# Fitting a Minibinder to a Single-Stranded DNA-Binding Protein

A surface that mixes lysines and arginines with exposed aromatic rings poses a double problem: a partner must accommodate positive charges that favor water while covering nonpolar groups that avoid it. Here that surface belongs to a single-stranded DNA-binding protein from Azonexaceae, and the partner is a 76-residue minibinder.

Target sequence: MLKVSVETEVIDLKTGISAKTGKPYNIREQEAWMYGYGRDGQPQKHPQKIKLTLDDEQEKGYPVGQYILDPASIYVDRFGQVAIRARLRVPAAAVPAQPKAA

Starting binder: GRIRYVRAFFDDRAGLIEIYDLDTDDLIDVLEDEDVILYLRDGYVFIEVKDDDDGDLYAVEPRYFNINVDELYNYQ

This is the structural model for those sequences.
């Protein structure tokens, strides 16, 4: 599981009008920090900054919190290549109920 | 038209091609994949707006574009 930390809710906007087509564009990005692995397969001690491009159906960015990289981030593109479009999922949270003290 | 040499990124899920300045890496354009054609010429991937015979072109070295060029038509 690749751990990702979101530490700000700031959304960076890349907006404009295409010089070639005249159509407007609006790309929404959010900074996050991913704990990756080195080329030797060892976990890295320090997270690295990544940019998350938000999907259109996401009305808001991710709240500050701890996440994992959703496996759905990895797919096969129209060129037959493995592609990555990062999206986050909240890790499963389970807090077992403690029996009542007698 | 004139040729601008750039870097590009294809966001397949969004259907967008992001165009970045080769020197500054600033975002300078965003194109919908349905509005353009991609082809090889002289070792570059050209990005051309459909039905724009006189328009300027973007050209991208294959190493600066996250696509598989094997399926593109090659004009030599």
């Amino acid at each position: 599981m690749l751990k990702v930390s979101v530490e700000t809710e700031v959304i960076d906007l890349k907006t404009g009008i295409s010089a070639k087509t005249g159509k407007p564009y609006n790309i929404r990005e959010q900074e996050a920090w991913m704990y990756g692995y080195g080329r030797d397969g060892q976990p890295q001690k320090h997270p690295q900054k990544i940019k998350l491009t938000l999907d259109d159906e996401q009305e808001k960015g991710y709240p500050v919190g701890q996440y994992i990289l959703d496996p759905a981030s990895i797919y096969v593109d129209r060129f037959g290549q493995v592609a990555i479009r990062a999206r986050l999922r909240v890790p499963a949270a389970a807090v077992p109920a403690q029996p009542k003290a007698a | 038209g004139r040729i601008r040499y750039v870097r590009a990124f294809f966001d397949d899920r969004a259907g967008l091609i992001e165009i970045y300045d080769l020197d500054t890496d600033d975002l300078i354009d965003v194109l919908e994949d349905e509005d353009v054609i991609l082809y090889l010429r002289d070792g570059y991937v050209f990005i051309e707006v459909k039905d724009d015979d006189d328009g300027d072109l973007y050209a991208v070295e294959p190493r600066y574009f996250n696509i598989n060029v094997d399926e593109l038509y090659n004009y030599q």

All structures and binding changes described here are computed predictions, not measurements. Each trial makes one or more substitutions in the running best, which is initially the starting binder.

## The charged contacts and the phenylalanine patch

In trial 1, the modeled complex suggests that Asp12→Ile/Glu32→Gln loosens binding. Binder Asp12, in a loop, lies against target Tyr75 and Asp77 and forms a salt bridge with target Arg78; isoleucine touches target Asp77 and Phe79 but cannot pair with a charge. On binder strand 4, Gln32 gives up a bridge to target Lys23, although binder Glu34 gains one. Either substitution could be responsible, and neither is kept.

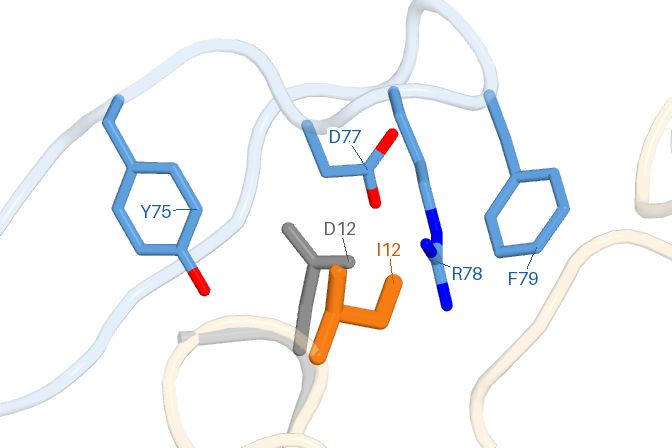
Asp12→Ile, with the old side chain in gray, the new one in orange, and target Tyr75, Asp77, Arg78 and Phe79 in blue. The close-ups each come from a single predicted structure, whose polar contacts are dashed; the text follows the consensus of the predictions, so the two can differ.

In trial 2, Ile67→Val is predicted to strengthen the association relative to the running best. Both loop side chains rest against target Phe79, but with valine present, binder Tyr75 also meets target Arg78 and Phe79. Trimming one carbon may let the helix bearing that tyrosine settle closer. Val67 is carried forward.

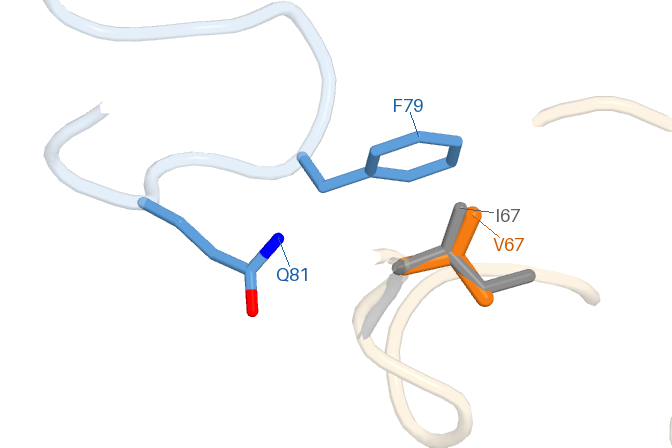
Ile67→Val beside target Phe79 and Gln81.

Trial 3 alters the binder by Leu27→Lys/Glu71→Asp, and its predicted grip is greatly loosened. Beforehand, binder loop residue Leu27 touches target Lys14, and helix residue Glu71 touches target Phe79. The variant cannot be placed reliably, so its contacts offer no explanation. Repulsion between lysines and aspartate's poorer fit to a helix are both possibilities. The pair is discarded.

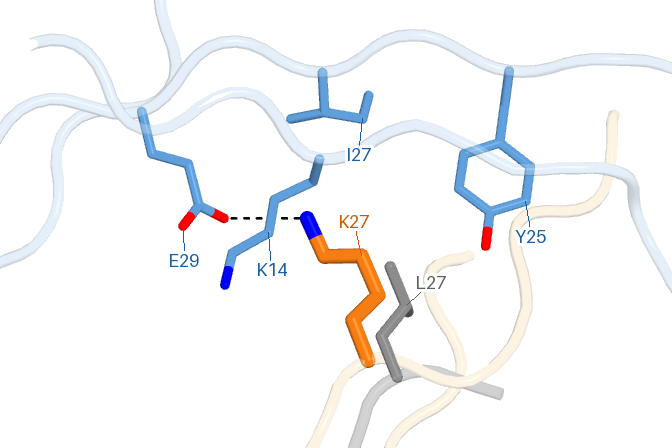
Leu27→Lys with target Lys14, Tyr25, Ile27 and Glu29.

The Asp12→Tyr variant of trial 4 is expected to engage the target far less strongly than the running best. The ring lies against target Asp77, Arg78 and Phe79, but the salt bridge and backbone hydrogen bond to Arg78 disappear. Neighboring binder residues also lose packing against target Phe79 and Arg85. Aromatic bulk appears to be a poor exchange for the charge pair, and Asp12 stays.

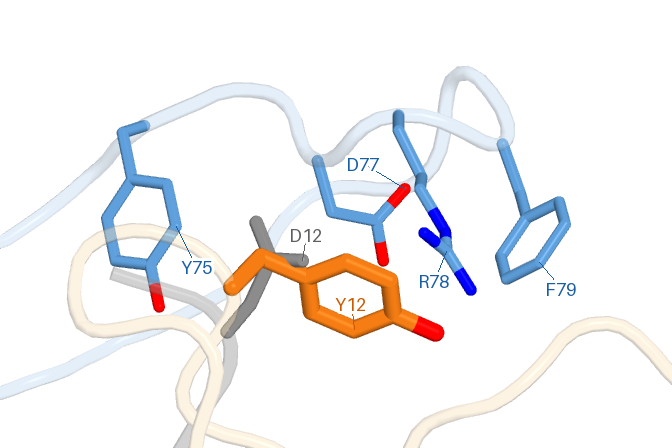
Asp12→Tyr among target Tyr75, Asp77, Arg78 and Phe79.

Following Tyr75→Ile in trial 5, the modeled complex shows essentially unchanged binding. The binder's tyrosine contacts target Arg78 and Phe79 and hydrogen-bonds to the Arg78 backbone. Isoleucine retains only the Phe79 contact, but binder Asn74 takes over the hydrogen bond, which may compensate. The running best keeps its tyrosine.

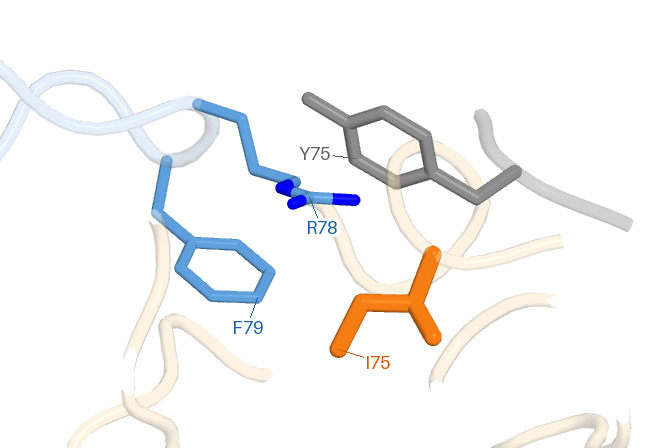
Tyr75→Ile near target Arg78 and Phe79, with the old binder laid onto the new pose.

In trial 6, modeling suggests that Asp12→Ile/Val67→His greatly loosens binding. The pair removes the acid that bridges to target Arg78 and replaces a nonpolar neighbor of target Phe79 with a more polar ring. No dependable arrangement of the complex emerges, so the two effects cannot be separated. Neither substitution is retained.

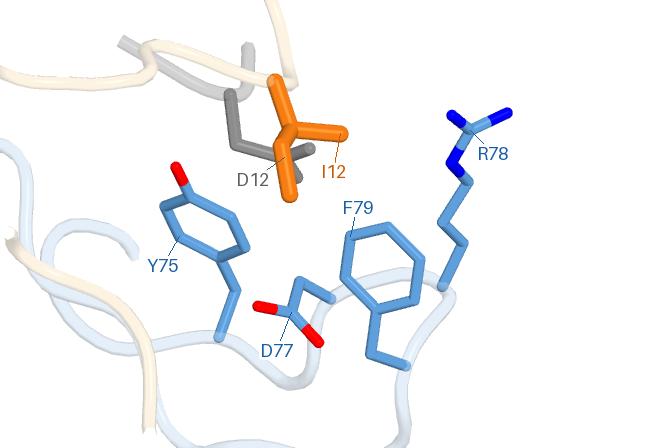
Asp12→Ile with target Tyr75, Asp77, Arg78 and Phe79.

## Around target Arg85, Ile27 and the lysines

In trial 7, Ala14→Arg/Glu18→Asp sharply weakens the predicted association. Binder Ala14, in a loop, only grazes target Arg85. Arginine reaches a salt bridge with target Asp56 but also brings positive charge against Arg85, which loses its packing with binder Arg13. On strand 3, the shorter Asp18 lacks glutamate's contact with target Ile27. Repulsion and lost reach may both contribute, and the pair is dropped.

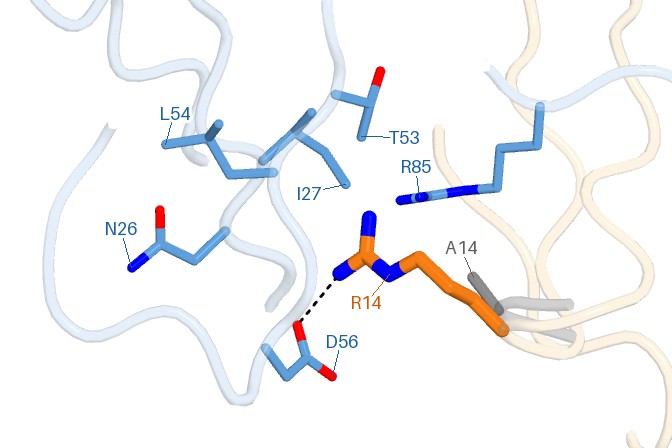
Ala14→Arg with target Asn26, Ile27, Thr53, Leu54, Asp56 and Arg85.

Trial 8 alters the same positions by Ala14→Ser/Glu18→Phe, and the computed grip is loosened. Serine makes no lasting target contact, while phenylalanine meets target Ile27 as glutamate does. Nearby, binder Asp12 loses its packing with target Tyr75, and binder Arg13 with target Arg85. Disturbance of this loop may outweigh a reasonable nonpolar pairing. The running best stands.

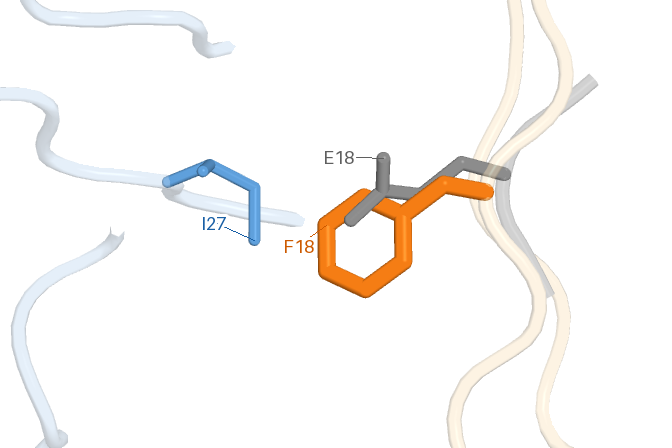
Glu18→Phe beside target Ile27.

The Asp33→Glu/Asp56→Ser variant of trial 9 is predicted to engage the target less strongly than the running best. The local contacts do not explain this: binder position 33 still bridges to target Arg78, and the backbone at binder position 56 still bonds to target Lys20. The losses lie away from these loop residues, at target Ile27, Gln81 and the packing of Arg78 with binder Tyr75. Both aspartates stay.

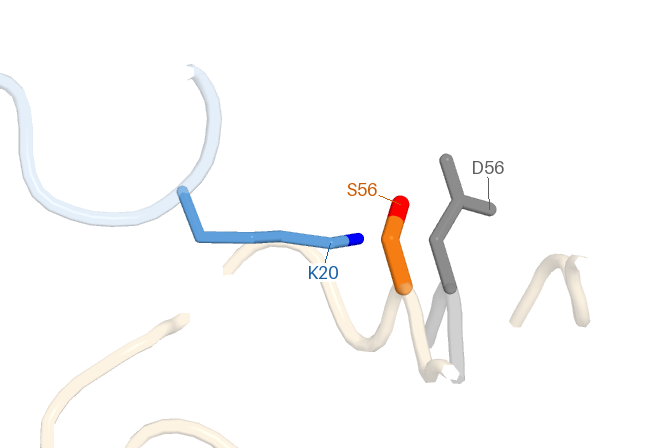
Asp56→Ser beside target Lys20.

Following Asp11→Gln in trial 10, the complex shows severely impaired binding in the prediction. Binder Asp11, on strand 2, lies against target Arg85 and forms a salt bridge with it. Glutamine offers only a hydrogen bond, and other contacts with target Tyr75, Arg78 and Gln81 lapse. This isolated change suggests that a neutral amide cannot stand in for the charge, and Asp11 remains.

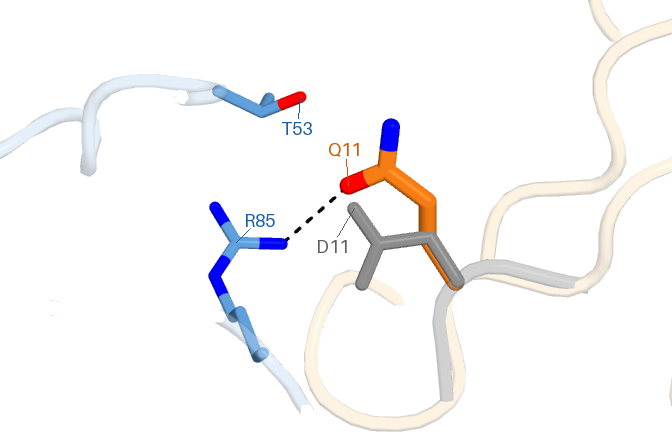
Asp11→Gln with target Thr53 and Arg85.

## The stretch from target Arg78 to Gln81, and the interface rim

In trial 11, the modeled complex suggests that Asp33→Gln/Tyr75→Gln loosens binding. Binder Gln33 merely brushes target Arg78 where aspartate forms a salt bridge, and binder Gln75 gives up tyrosine's hold on target Arg78 and Phe79. The arginine thus loses both a charged and an aromatic partner, either of which may matter. The pair is set aside.

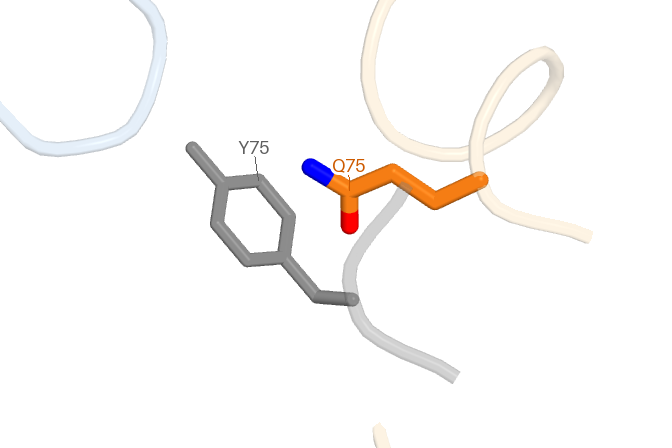
Tyr75→Gln, with the old binder laid onto the new pose and no target residue close enough to draw.

In trial 12, Asn68→Leu/Glu71→Asn strengthens the predicted association relative to the running best. In the binder loop, Leu68 keeps the packing against target Gln81 and adds a hydrogen bond to it through its own backbone. In the helix, Asn71 still touches target Phe79 and now also contacts and hydrogen-bonds to Gln81. Better satisfying that glutamine, which can both donate and accept hydrogen bonds, plausibly explains the gain. Both substitutions are carried forward, with the credit undivided.

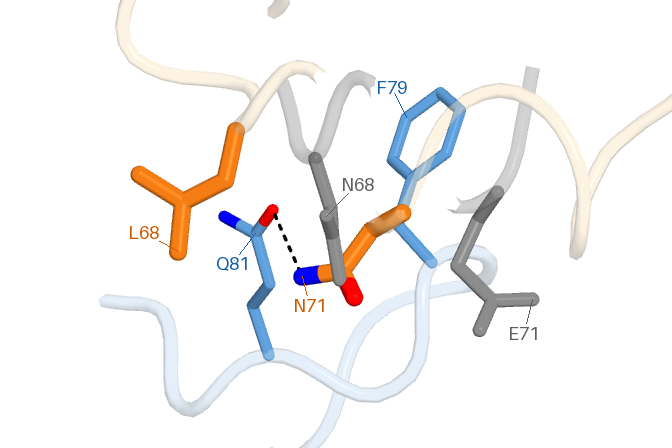
Asn68→Leu/Glu71→Asn beside target Phe79 and Gln81.

Trial 13 alters the binder by Leu57→Trp, and its modeled grip stays about as it was. Leucine, on strand 7, scarcely reaches target Lys20, and tryptophan finds no stable partner on the target. A larger nonpolar surface presumably adds little unless the interface buries it. Leu57 is retained.

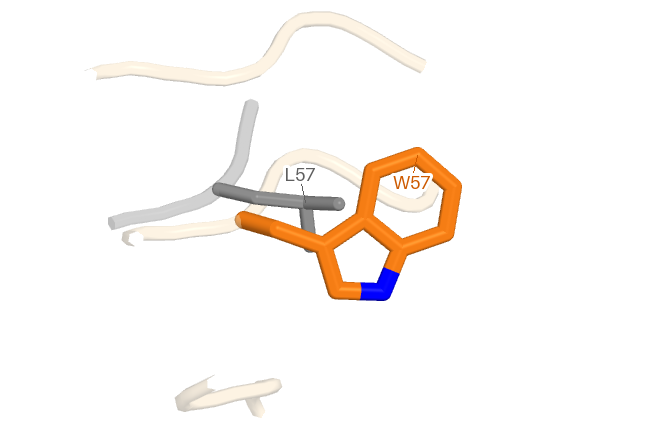
Leu57→Trp, with no target residue near enough to draw.

The Asp12→Glu variant of trial 14 is expected to engage the target about as strongly as the running best. Glutamate preserves the salt bridge and backbone hydrogen bond to target Arg78 and adds a bond to that residue's backbone, while losing contact with target Tyr75. Set beside the isoleucine and tyrosine variants, this suggests that charge matters more here than exact length. Asp12 stays.

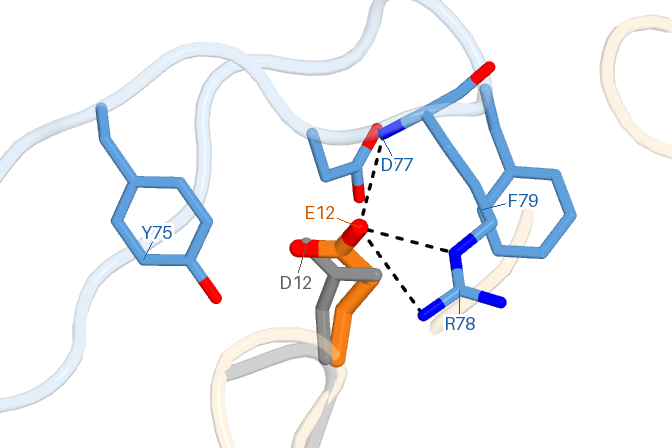
Asp12→Glu among target Tyr75, Asp77, Arg78 and Phe79.

Following Val67→Gln in trial 15, the computed complex shows greatly impaired binding. Glutamine abandons valine's contact with target Phe79 and only skims target Gln81. The flanking binder residues, Asn66 and Leu68, also lose their backbone hydrogen bonds to Gln81. A compact nonpolar side chain seems to seat this whole loop, and Val67 is kept.

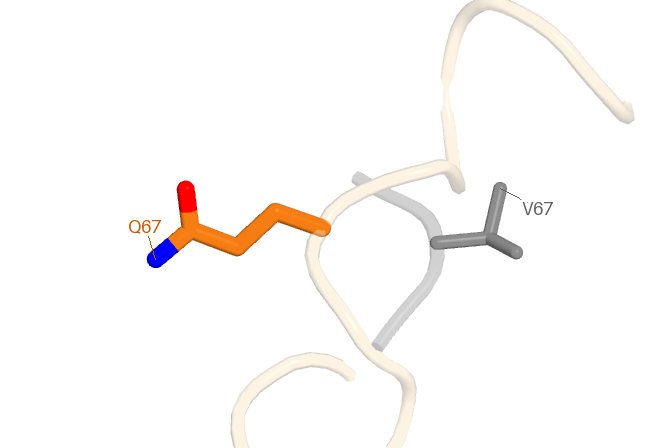
Val67→Gln, with the old binder superimposed on the new pose and no target residue within drawing range.

## The binder's strands and their neighbors

In trial 16, the modeled complex suggests that Leu27→Met/Glu32→Lys tightens binding. Flexible methionine keeps leucine's contact with target Lys14 and also reaches target Ile27. Binder Lys32 loses the salt bridge to target Lys23 and has no steady target partner, but binder Asp35, which also pairs with Lys23, now lies against it. Binder Val30 and Leu72 gain contacts with target Ile27 and Phe79, respectively. The added packing may outweigh the lost bridge, though neither substitution is tested alone. Both are carried forward.

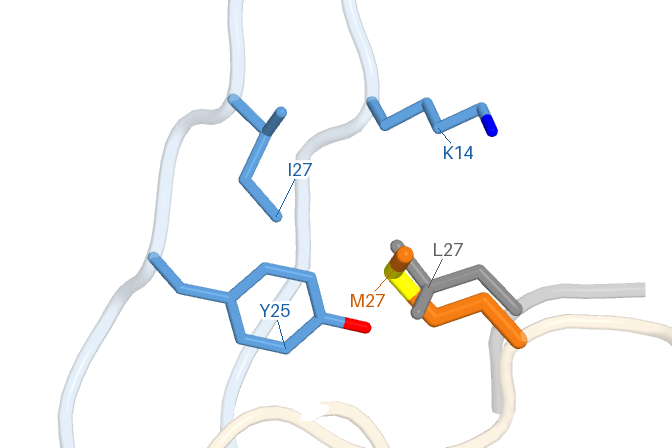
Leu27→Met with target Lys14, Tyr25 and Ile27.

In trial 17, Asp11→Asn/Ile28→Leu is predicted to weaken the association greatly. Asparagine nearly matches aspartate in shape and still touches target Arg85, but a hydrogen bond replaces the salt bridge. On strand 4, binder position 28 goes from no stable contact to a glancing one with target Tyr25. The parallel with trial 10 makes the lost charge the likelier cause. Neither substitution is kept.

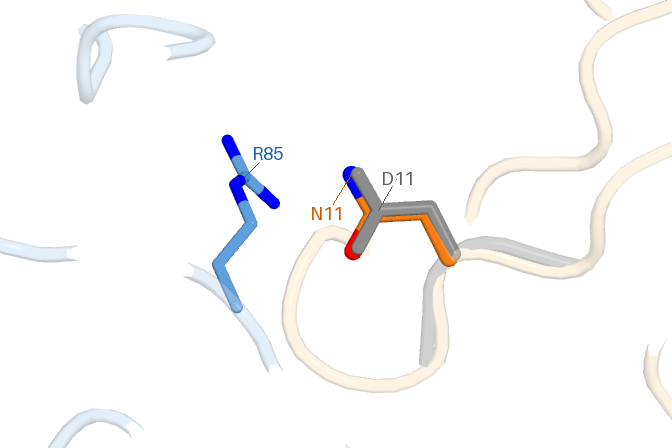
Asp11→Asn beside target Arg85.

Trial 18 alters the binder by Asp12→Glu/Tyr58→Arg, and its predicted grip is much loosened. Binder Glu12 maintains the bridge to target Arg78. On strand 7, however, a ring resting against target Lys20 gives way to a like charge, although binder Asp52 gains a bridge to that lysine. Because Glu12 alone is tolerated in the earlier background of trial 14, Arg58 is the more probable cause. The running best is unchanged.

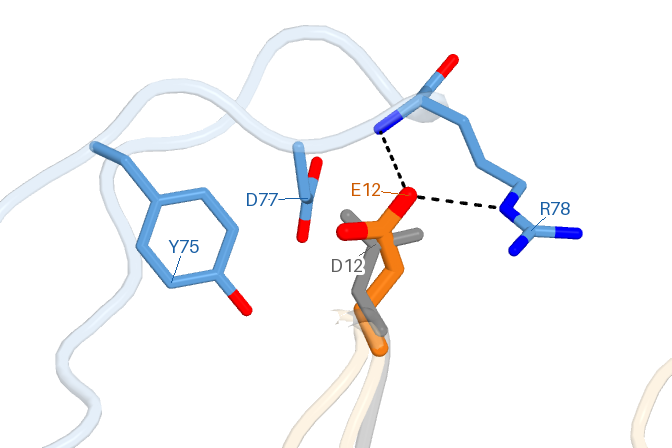
Asp12→Glu with target Tyr75, Asp77 and Arg78.

The Phe10→Trp/Asn71→Tyr variant of trial 19 is computed to engage the target far less strongly than the running best. Binder Phe10, on strand 2, touches both target Arg78 and Phe79, whereas tryptophan touches only Phe79. Binder Tyr71 still meets target Phe79 and Gln81 but lacks asparagine's hydrogen bond, and binder Leu68 loses its packing against Gln81. One or both larger rings may crowd this patch, and the pair is discarded.

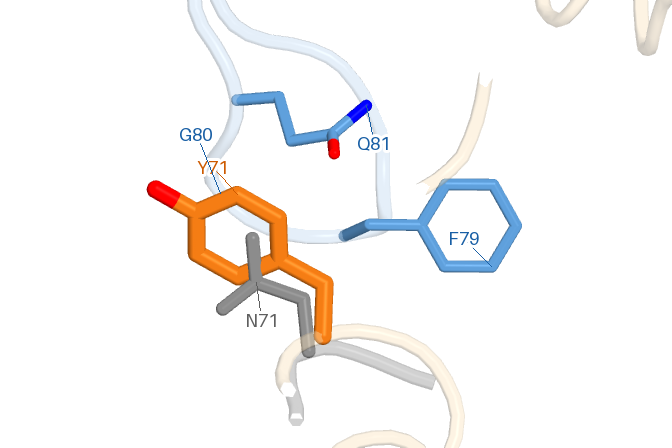
Asn71→Tyr with target Phe79, Gly80 and Gln81.

## The assembled interface

The overall best design is that of trial 16, which carries Leu27→Met/Glu32→Lys/Ile67→Val/Asn68→Leu/Glu71→Asn. It is predicted to bind far better than the starting binder, and its interface is modeled with confidence.

Final binder: GRIRYVRAFFDDRAGLIEIYDLDTDDMIDVLKDEDVILYLRDGYVFIEVKDDDDGDLYAVEPRYFNVLVDNLYNYQ

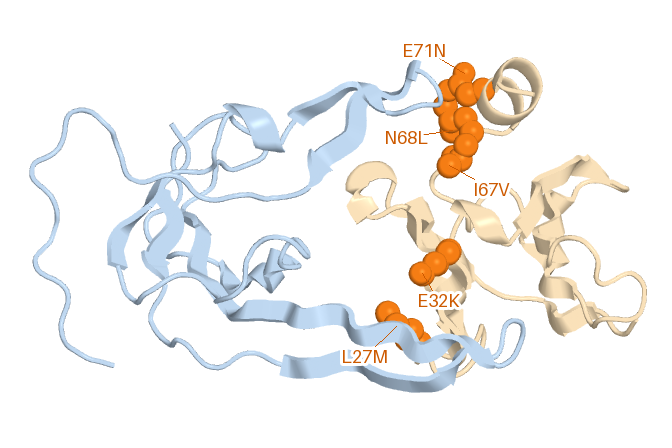
The whole final complex, with the target in pale blue, the binder in pale orange and the side chains that differ from the start as orange spheres.

The predictions favor acids facing the target's arginines: aspartate at binder position 11 for Arg85, and aspartate or glutamate at position 12 for Arg78, supported by binder Asp33. Not every salt bridge is needed, since the acid at binder position 32 can go while Asp35 serves target Lys23.

Around target Phe79, they favor a close nonpolar fit from binder Phe10, Val67, Leu72 and Tyr75, with isoleucine tolerated at the last of these. Binder Leu68 and Asn71 together suit target Gln81, which receives hydrogen bonds from both backbone and side chain. Across the site, binder Glu18, Met27 and Val30 cover target Ile27, binder Asp29 hydrogen-bonds to target Ser18 and the adjoining backbone, and binder Leu31, Val49 and Tyr58 lie along target Lys20.

The predictions disfavor neutralizing binder position 11 or 12 and making position 67 polar. With less certainty, because the evidence comes from paired substitutions, they also disfavor positive charges at binder positions 14, 27 and 58, which face basic target residues, and bulkier side chains at positions 10 and 71.